# Tuning a nanobody against a DUF4279 domain protein

The surface this nanobody covers lies on a DUF4279 domain-containing protein from Pseudomonadaceae. It spans several strands and their neighbouring loops and helix ends, mixing hydrophobic side chains with charged ones and accessible backbone. The structures here are computed rather than measured, so read every effect on binding as a prediction.

Target sequence: MSNSKSIRLSLRLWGEEINHELITNTLGLKPSLSYERGYVKTLSSGKTTIPKDLGIWVYEKNVESTLEHELDSLLSSLADKQLKNIESVQIAILDIYLGLSDEDSSLTDSYECRIDNASLLRLGNLGIDVRITVS

Starting nanobody: DVQLQESGGGSVQAGGSLTLSCTASGLFHKPALMGWYRQAPGKERELIATISSLGRTNYKDSVQGRFIITRDNTGDNTKSTVTLQMNRLKPEDTAVYYCNTVDRYNFQRTWGQGTRVTVSS

Predicted complex (target, then binder):
């Protein structure tokens, strides 16, 4: 297992007046991170970050099966729970994090993730952008 | 660089209507959020209406039901247009109206030059 590639999904919902409780209850998903507009983080130096213009609600999950299966499950649920009707959500992004093992000894090995036509259609209908990060 | 072109401002009698338009150009991708803010003399700039790439709208309470924001995402990724239809205008709506975009990836805001709206009693 130390040589395996990993995939992490992160659903990120933003809004100027994001309603964290409504989102959590409507989607039935426990957020890994949430804050409201105006959030400021105090750094170890004692300085503060610039206040956030948008609040955020984030749900994260490690992909335990295939990406295709996990996407089908997640996107179907978001459509069924009517994510589009949650007024406080103004922006939605699905981040896909692809982790490469340090023990990958071959530069010719491919790292393949597949998003099928049905998932692409649902992403479009839900207004969800995909962002892919390889690390 | 992203450029915003606002149009449609002017003078109107109370009870009248105006339509503001803003075209964002120089884009590599459609903005996550587009909207309108206004600033009356001596006051802070305030949010009036926003519309997301999902088509979800948000309005300031005082304009709810009178103003309609719409967004045209058709065409290529280099342009996006937002429109604000302002109905039943009141003298307190007199301000400079600014178009605004929020970038999809870094959430940086870009502001227009502003277009003046004057509503006479």
């Amino acid at each position: 297992m130390s040589n395996s590639k990993s995939i992490r999904l992160s659903l990120r919902l933003w809004g100027e007046e994001i309603n964290h409780e409504l989102i959590t209850n409507t989607l039935g998903l426990k957020p890994s991170l949430s804050y409201e507009r105006g959030y400021v983080k105090t750094l170890s130096s004692g300085k503060t970050t610039i206040p956030k213009d948008l609040g955020i609600w984030v749900y994260e999950k490690n992909v335990e099966s295939t990406l295709e299966h996990e996407l089908d499950s997640l996107l179907s649920s978001l459509a069924d729970k009517q994510l589009k009707n949650i007024e406080s959500v103004q922006i939605a992004i699905l981040d896909i994090y692809l982790g490469l093992s340090d023990e990958d000894s071959s530069l010719t090995d491919s790292y393949e993730c597949r998003i099928d036509n049905a998932s692409l259609l649902r992403l479009g209908n839900l207004g969800i952008d995909v962002r892919i990060t390889v690390s | 660089d992203v450029q915003l072109q606002e149009s449609g401002g002017g003078s109107v009698q109370a009870g009248g209507s105006l339509t503001l338009s803003c075209t964002a150009s120089g884009l590599f991708h459609k903005p996550a959020l587009m909207g309108w803010y206004r600033q009356a003399p001596g006051k802070e700039r305030e949010l009036i209406a926003t519309i997301s790439s999902l088509g979800r709208t948000n309005y300031k309470d005082s304009v709810q039901g009178r103003f309609i924001i719409t967004r045209d995402n058709t065409g290529d990724n280099t342009k996006s247009t937002v429109t604000l239809q302002m109905n039943r205008l009141k003298p307190e709506d007199t301000a400079v109206y600014y178009c605004n975009t929020v970038d999809r990836y870094n959430f940086q805001r870009t502001w227009g030059q502003g277009t003046r709206v004057t509503v006479s009693s």

Numbering runs sequentially along each chain, without an antibody scheme. At the start, binder CDR1 rests on target Q90 and I91, CDR2 reaches the stretch from L83 to Q90, and CDR3 meets W14, I93 and nearby acidic residues. All mutations are in the binder, and each variant is built on the current lead, initially the starting design.

## 1. R56F

One would expect the R56F variant to bind more weakly than the starting design. In CDR2, R56 hydrogen-bonds to the backbone of target L83, K84, I86 and V89. Phenylalanine has no side-chain donors to replace those bonds, a plausible cause, though the variant gives no reliable pose to inspect.

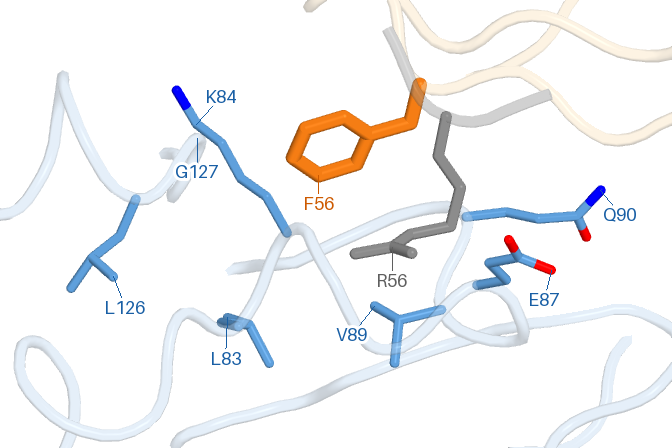
R56F beside target L83, K84 and V89, with the old side chain gray, the new one orange and target residues blue. Each close-up shows one of several predicted models, with close polar atoms joined by dashes; the text goes by what most predictions agree on, which may be fewer bonds.

## 2. L33I/F107I

With L33I/F107I, predicted binding comes out stronger, making this the current lead. In CDR1, I33 keeps target Q90 and adds I91. In CDR3, the smaller I107 retains target W14 and I91 but gives up target L54 and I93, while binder R109 gains a hydrogen bond to the backbone of target D53. Branched aliphatic groups may fit this hydrophobic patch well, but neither mutation can be credited separately.

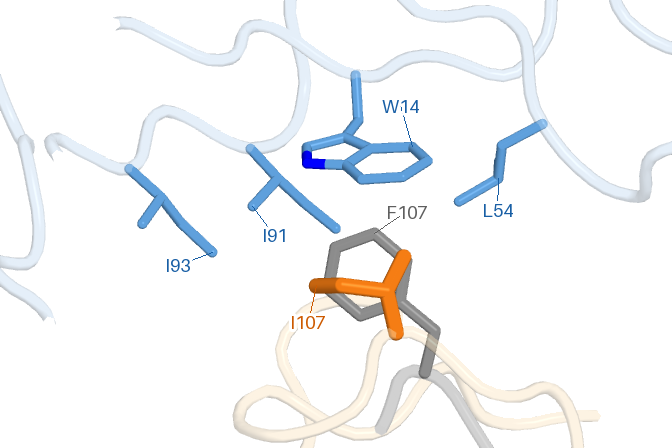
F107I among target W14, L54, I91 and I93.

## 3. L54T/R56V/I107A

Predicted affinity following L54T/R56V/I107A turns out much lower. In the lead, binder L54 lies against target G127, R56 bonds to the backbone of target K84 and V89, and I107 touches target W14 and I91. All three side chains shrink, probably removing too much support at once, and no dependable pose emerges.

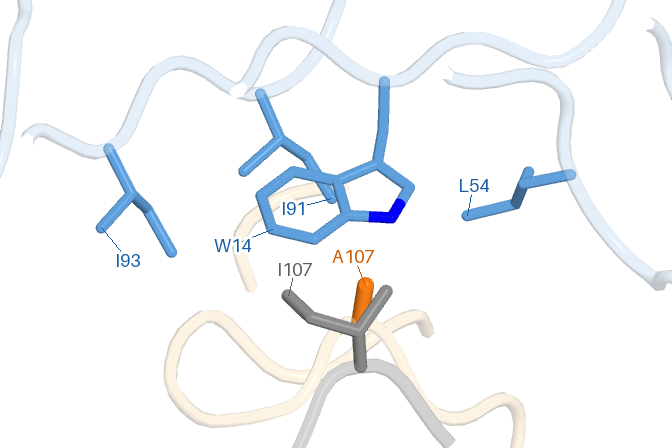
I107A near target W14, L54, I91 and I93.

## 4. L54F/I107Y/R109Q

Under L54F/I107Y/R109Q, the interface is expected to become far weaker. Neutral glutamine cannot preserve the salt bridges from CDR3 residue R109 to target E16 and D53, and the new rings might crowd target G127 and W14. The model cannot place this variant with confidence, so both explanations are conjecture.

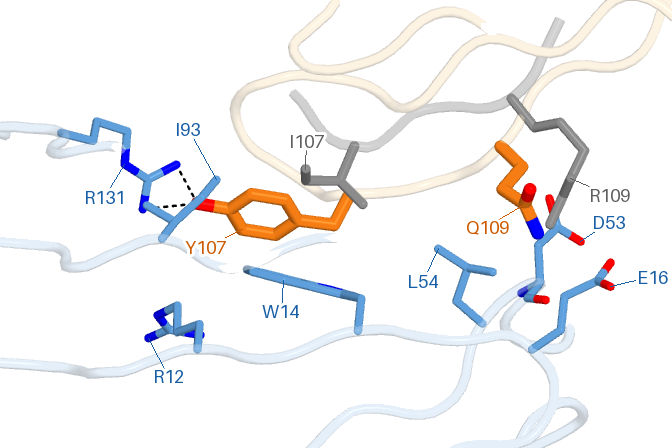
I107Y and R109Q near target W14, E16 and D53.

## 5. I33L/L54G/R56F

Under I33L/L54G/R56F, modelled affinity goes up, and all three mutations carry forward. F56 trades arginine's backbone hydrogen bonds for packing against target L83, K84, V89, A92 and G127. G54 leaves target G127 and bonds through its backbone to target K84, while L33 keeps the contacts I33 made. Binder S53 now bonds to target D129, R104's backbone bonds to target R131, and V102 touches target I91 as I107 leaves it.

R56F alone lowered predicted binding in variant 1, so context matters. Glycine at 54 may give CDR2 the room or flexibility to seat the ring, although no variant isolates that effect.

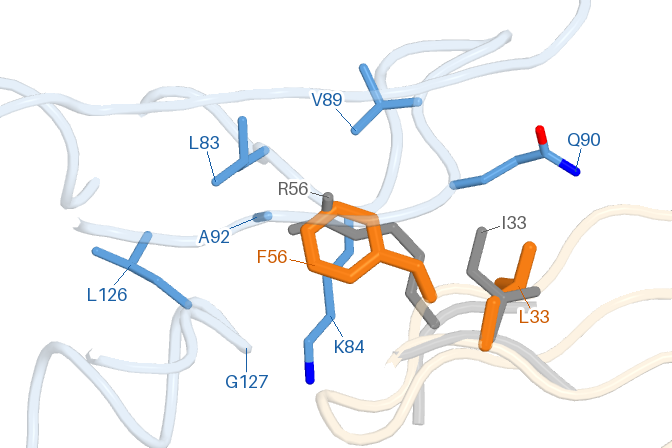
R56F and I33L near target L83, K84, V89 and Q90, with the old binder laid onto the new pose.

## 6. S52Y/S53K/R104K

The S52Y/S53K/R104K variant should, by prediction, bind far more weakly than the current lead. In CDR2, S52 only grazes target Q90 and S53 bonds to target D129, which also pairs with CDR3 residue R104. Lysine keeps the charge at 104, so the bulk replacing the serines is a reasonable suspect, but there is no trustworthy pose to confirm it.

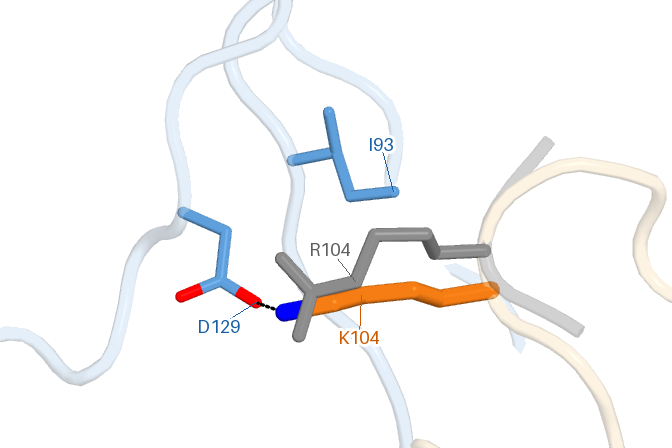
R104K beside target I93 and D129.

## 7. A32F/S53I/Y105F

With A32F/S53I/Y105F, computed binding comes out much weaker, and the pose is uncertain. CDR1 residue A32 sits against target I91, where a ring may not fit, and isoleucine cannot reproduce the S53 hydrogen bond to target D129. CDR3 residue Y105, which rests on target R131 and bonds to it through the backbone, loses only its hydroxyl.

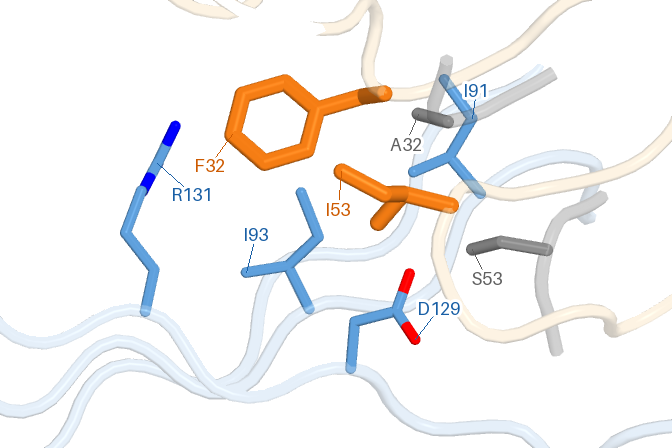
A32F and S53I near target I91, I93, D129 and R131.

## 8. G54N/N58F/V102I

Affinity following G54N/N58F/V102I is predicted to be lower. N54 keeps the backbone bond to target K84 and adds hydrogen bonds to target G127 and D129, but the S53 bond to target D129 and the R104 bond to target R131 disappear. F58 in CDR2 makes only glancing contact, as asparagine did, and I102 in CDR3 shifts from target I91 to target L54. The new contacts apparently do not repay those lost.

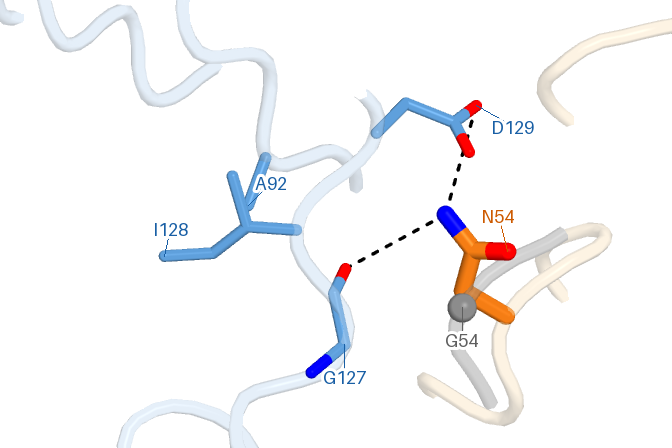
G54N beside target A92, G127 and D129.

## 9. A32P

Under A32P, the modelled interface becomes far weaker. Proline still touches target I91, yet the backbone bond from binder Y105 to target R131 is lost. Proline restricts the backbone and lacks an amide hydrogen, so it may disturb CDR1 and the adjacent CDR3. The contacts alone hardly explain so large a drop.

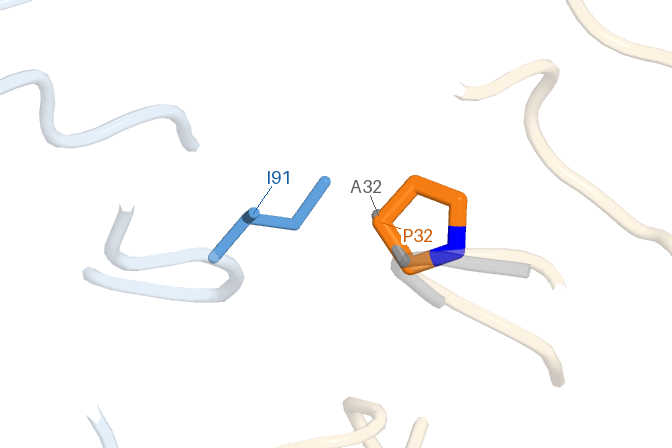
A32P against target I91.

## 10. A32S/T50I/Y105N

Under A32S/T50I/Y105N, expected affinity goes down sharply. In CDR2, I50 still touches target Q90 but cannot make threonine's hydrogen bond. S32 puts a hydroxyl by the hydrophobic target I91, and N105 keeps the backbone bond to target R131 while losing the ring's packing. The G54 bond to target K84 also goes. Any of these changes could contribute.

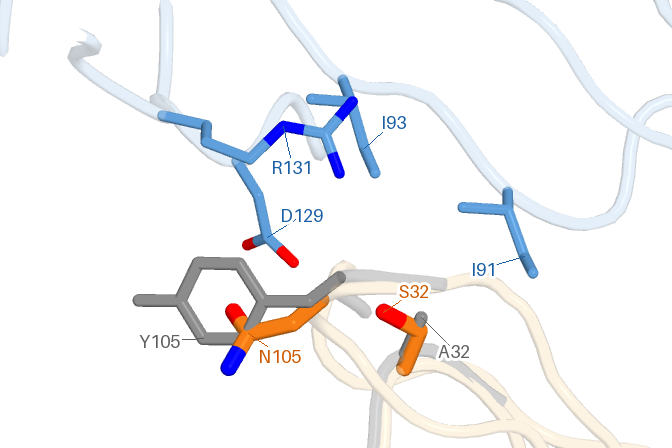
A32S and Y105N near target I91, I93 and R131.

## 11. I107A

One would expect I107A to bind more weakly than the current lead. Isoleucine leans on target W14, whereas alanine has no consistent contact with the target. With only this residue changed, the likely lesson is that position 107 needs enough hydrophobic reach to meet the indole ring.

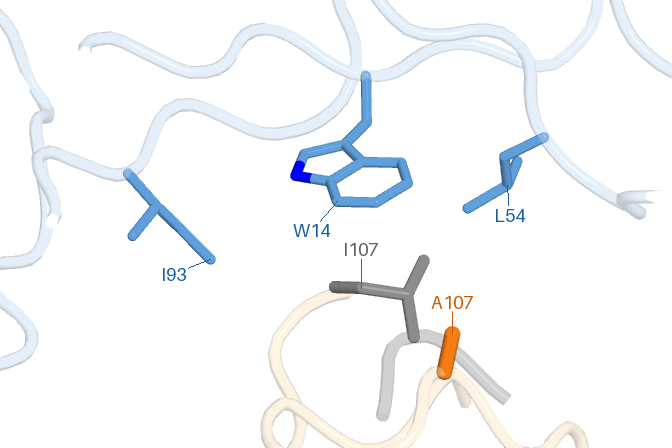
I107A near target W14, L54 and I93.

## 12. F56L/Y105R/R109V

With F56L/Y105R/R109V, predicted binding comes out weaker. L56 keeps target K84 and G127 and adds I91, but misses L83, V89 and A92. R105 fails to hold target R131, perhaps because both are positive. V109 still touches target D53 but cannot form the salt bridge to target E16, so the losses are spread across the interface.

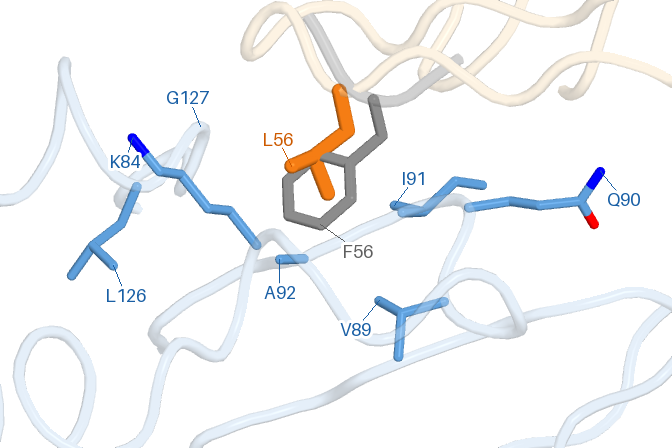
F56L among target K84, V89, I91, A92 and G127.

## 13. S52N/N58D/I107V

Computed affinity following S52N/N58D/I107V turns out far lower. N52 remains marginal and V107 still meets target W14, but D58 brings a negative charge close to target E87. Meanwhile, binder F56 loses target L83 and V89, and G54 loses its bond to target K84. Repulsion may be displacing CDR2.

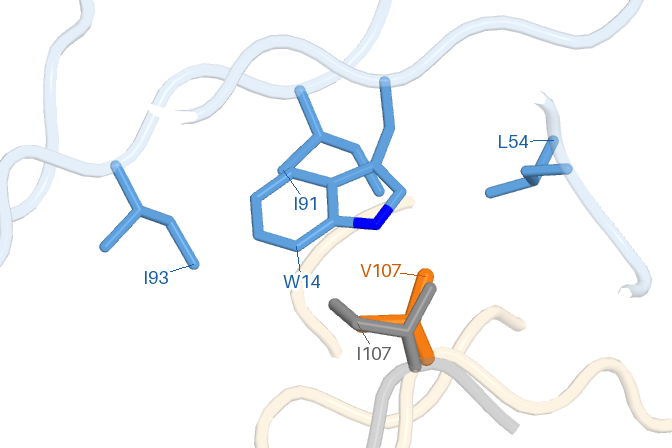
I107V near target W14, L54, I91 and I93.

## 14. F56D/N58Q/R104G

Under F56D/N58Q/R104G, the interface is predicted to become stronger, and this takes over as the current lead. D56 exchanges the ring's broad packing for a salt bridge to target K84. Q58, longer than asparagine, reaches the backbone of target V89. G104 gives up the salt bridge to target D129 but keeps the backbone bond to target R131. Hydrogen bonds from binder T50, S53 and G54 are lost, so the contacts do not fully account for the gain.

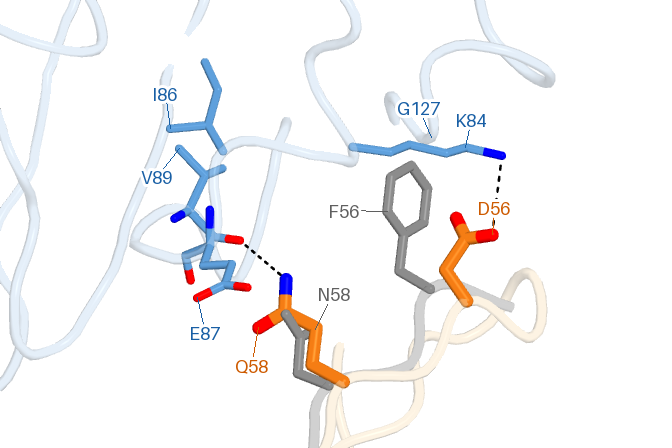
F56D and N58Q near target K84, E87 and V89, with the old binder laid onto the new pose.

## 15. V102M/G104A/I107L

Under V102M/G104A/I107L, modelled affinity goes down. M102 adds target L54 to its contact with I91, and L107 adds target I93 alongside W14. A104, however, only brushes target R131, losing the backbone hydrogen bond. That bond may outweigh the extra packing, but since arginine also supported it, alanine's bulk alone is an unlikely cause.

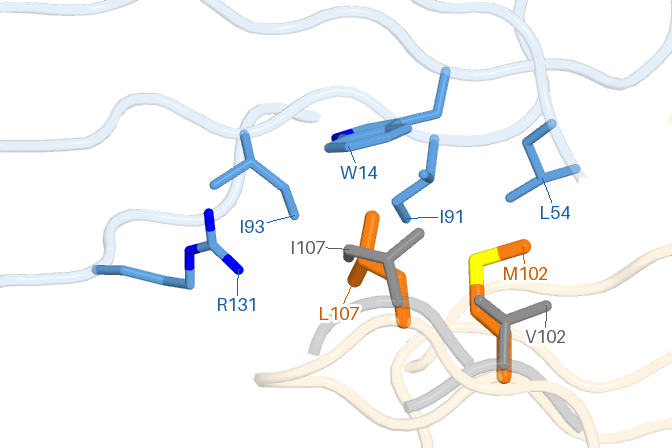
I107L and V102M among target W14, L54, I91 and I93.

## 16. D56F

The D56F variant is expected to bind more tightly than the current lead, and it is kept. The salt bridge to target K84 gives way to packing on target L83, K84, V89, Q90, A92 and G127. The hydrogen bonds from binder T50, S53 and G54 return, while Q58 moves from the backbone of target V89 to Q90. Here the ring seems to seat CDR2 better than the charge does, suggesting that variant 14 gained through N58Q, R104G or both.

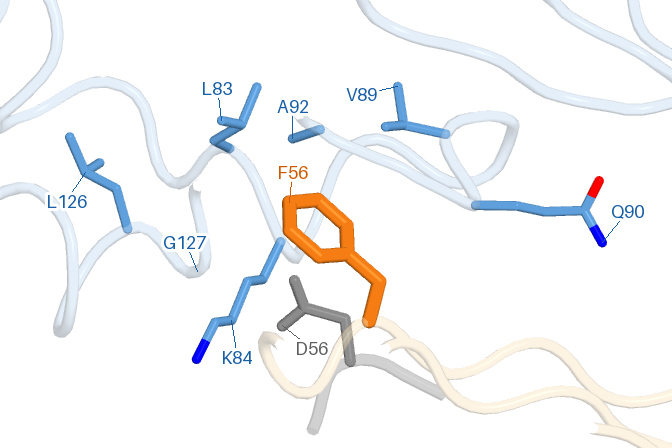
D56F among target L83, K84, V89 and A92, with the old binder laid onto the new pose.

## What this target wants from a binder

Variant 16 is the best overall, with a confidently modelled interface and far stronger predicted binding than the starting design. Its net mutations are L54G/R56F/N58Q/R104G/F107I.

Final nanobody: DVQLQESGGGSVQAGGSLTLSCTASGLFHKPALMGWYRQAPGKERELIATISSGGFTQYKDSVQGRFIITRDNTGDNTKSTVTLQMNRLKPEDTAVYYCNTVDGYNIQRTWGQGTRVTVSS

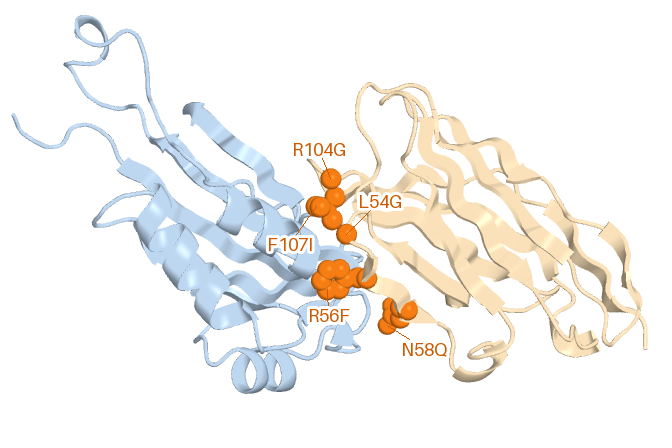
The whole final complex, with the target pale blue, the binder pale orange and side chains that differ from the start as orange spheres.

The predictions favor phenylalanine at binder position 56, against target L83, K84, V89 and A92, when accompanied by glycine at 54. Around it, they favor neutral hydrogen-bonding side chains: T50 and Q58 for target Q90, and S53 for target D129. Target I91 is covered by the binder's nonpolar A32, L33 and V102.

In CDR3, the favored arrangement puts isoleucine at 107 against target W14, the backbones of G104 and Y105 against target R131, and positive R109 by target E16 and D53. A salt bridge from position 104 appears dispensable.

The clearest things to avoid, on these predictions, are proline at 32 and alanine at 107. Less certainly, because they came in combinations, the models disfavor an acid at 58 near target E87, bulky residues at 52 and 53, and removing the charge at 109.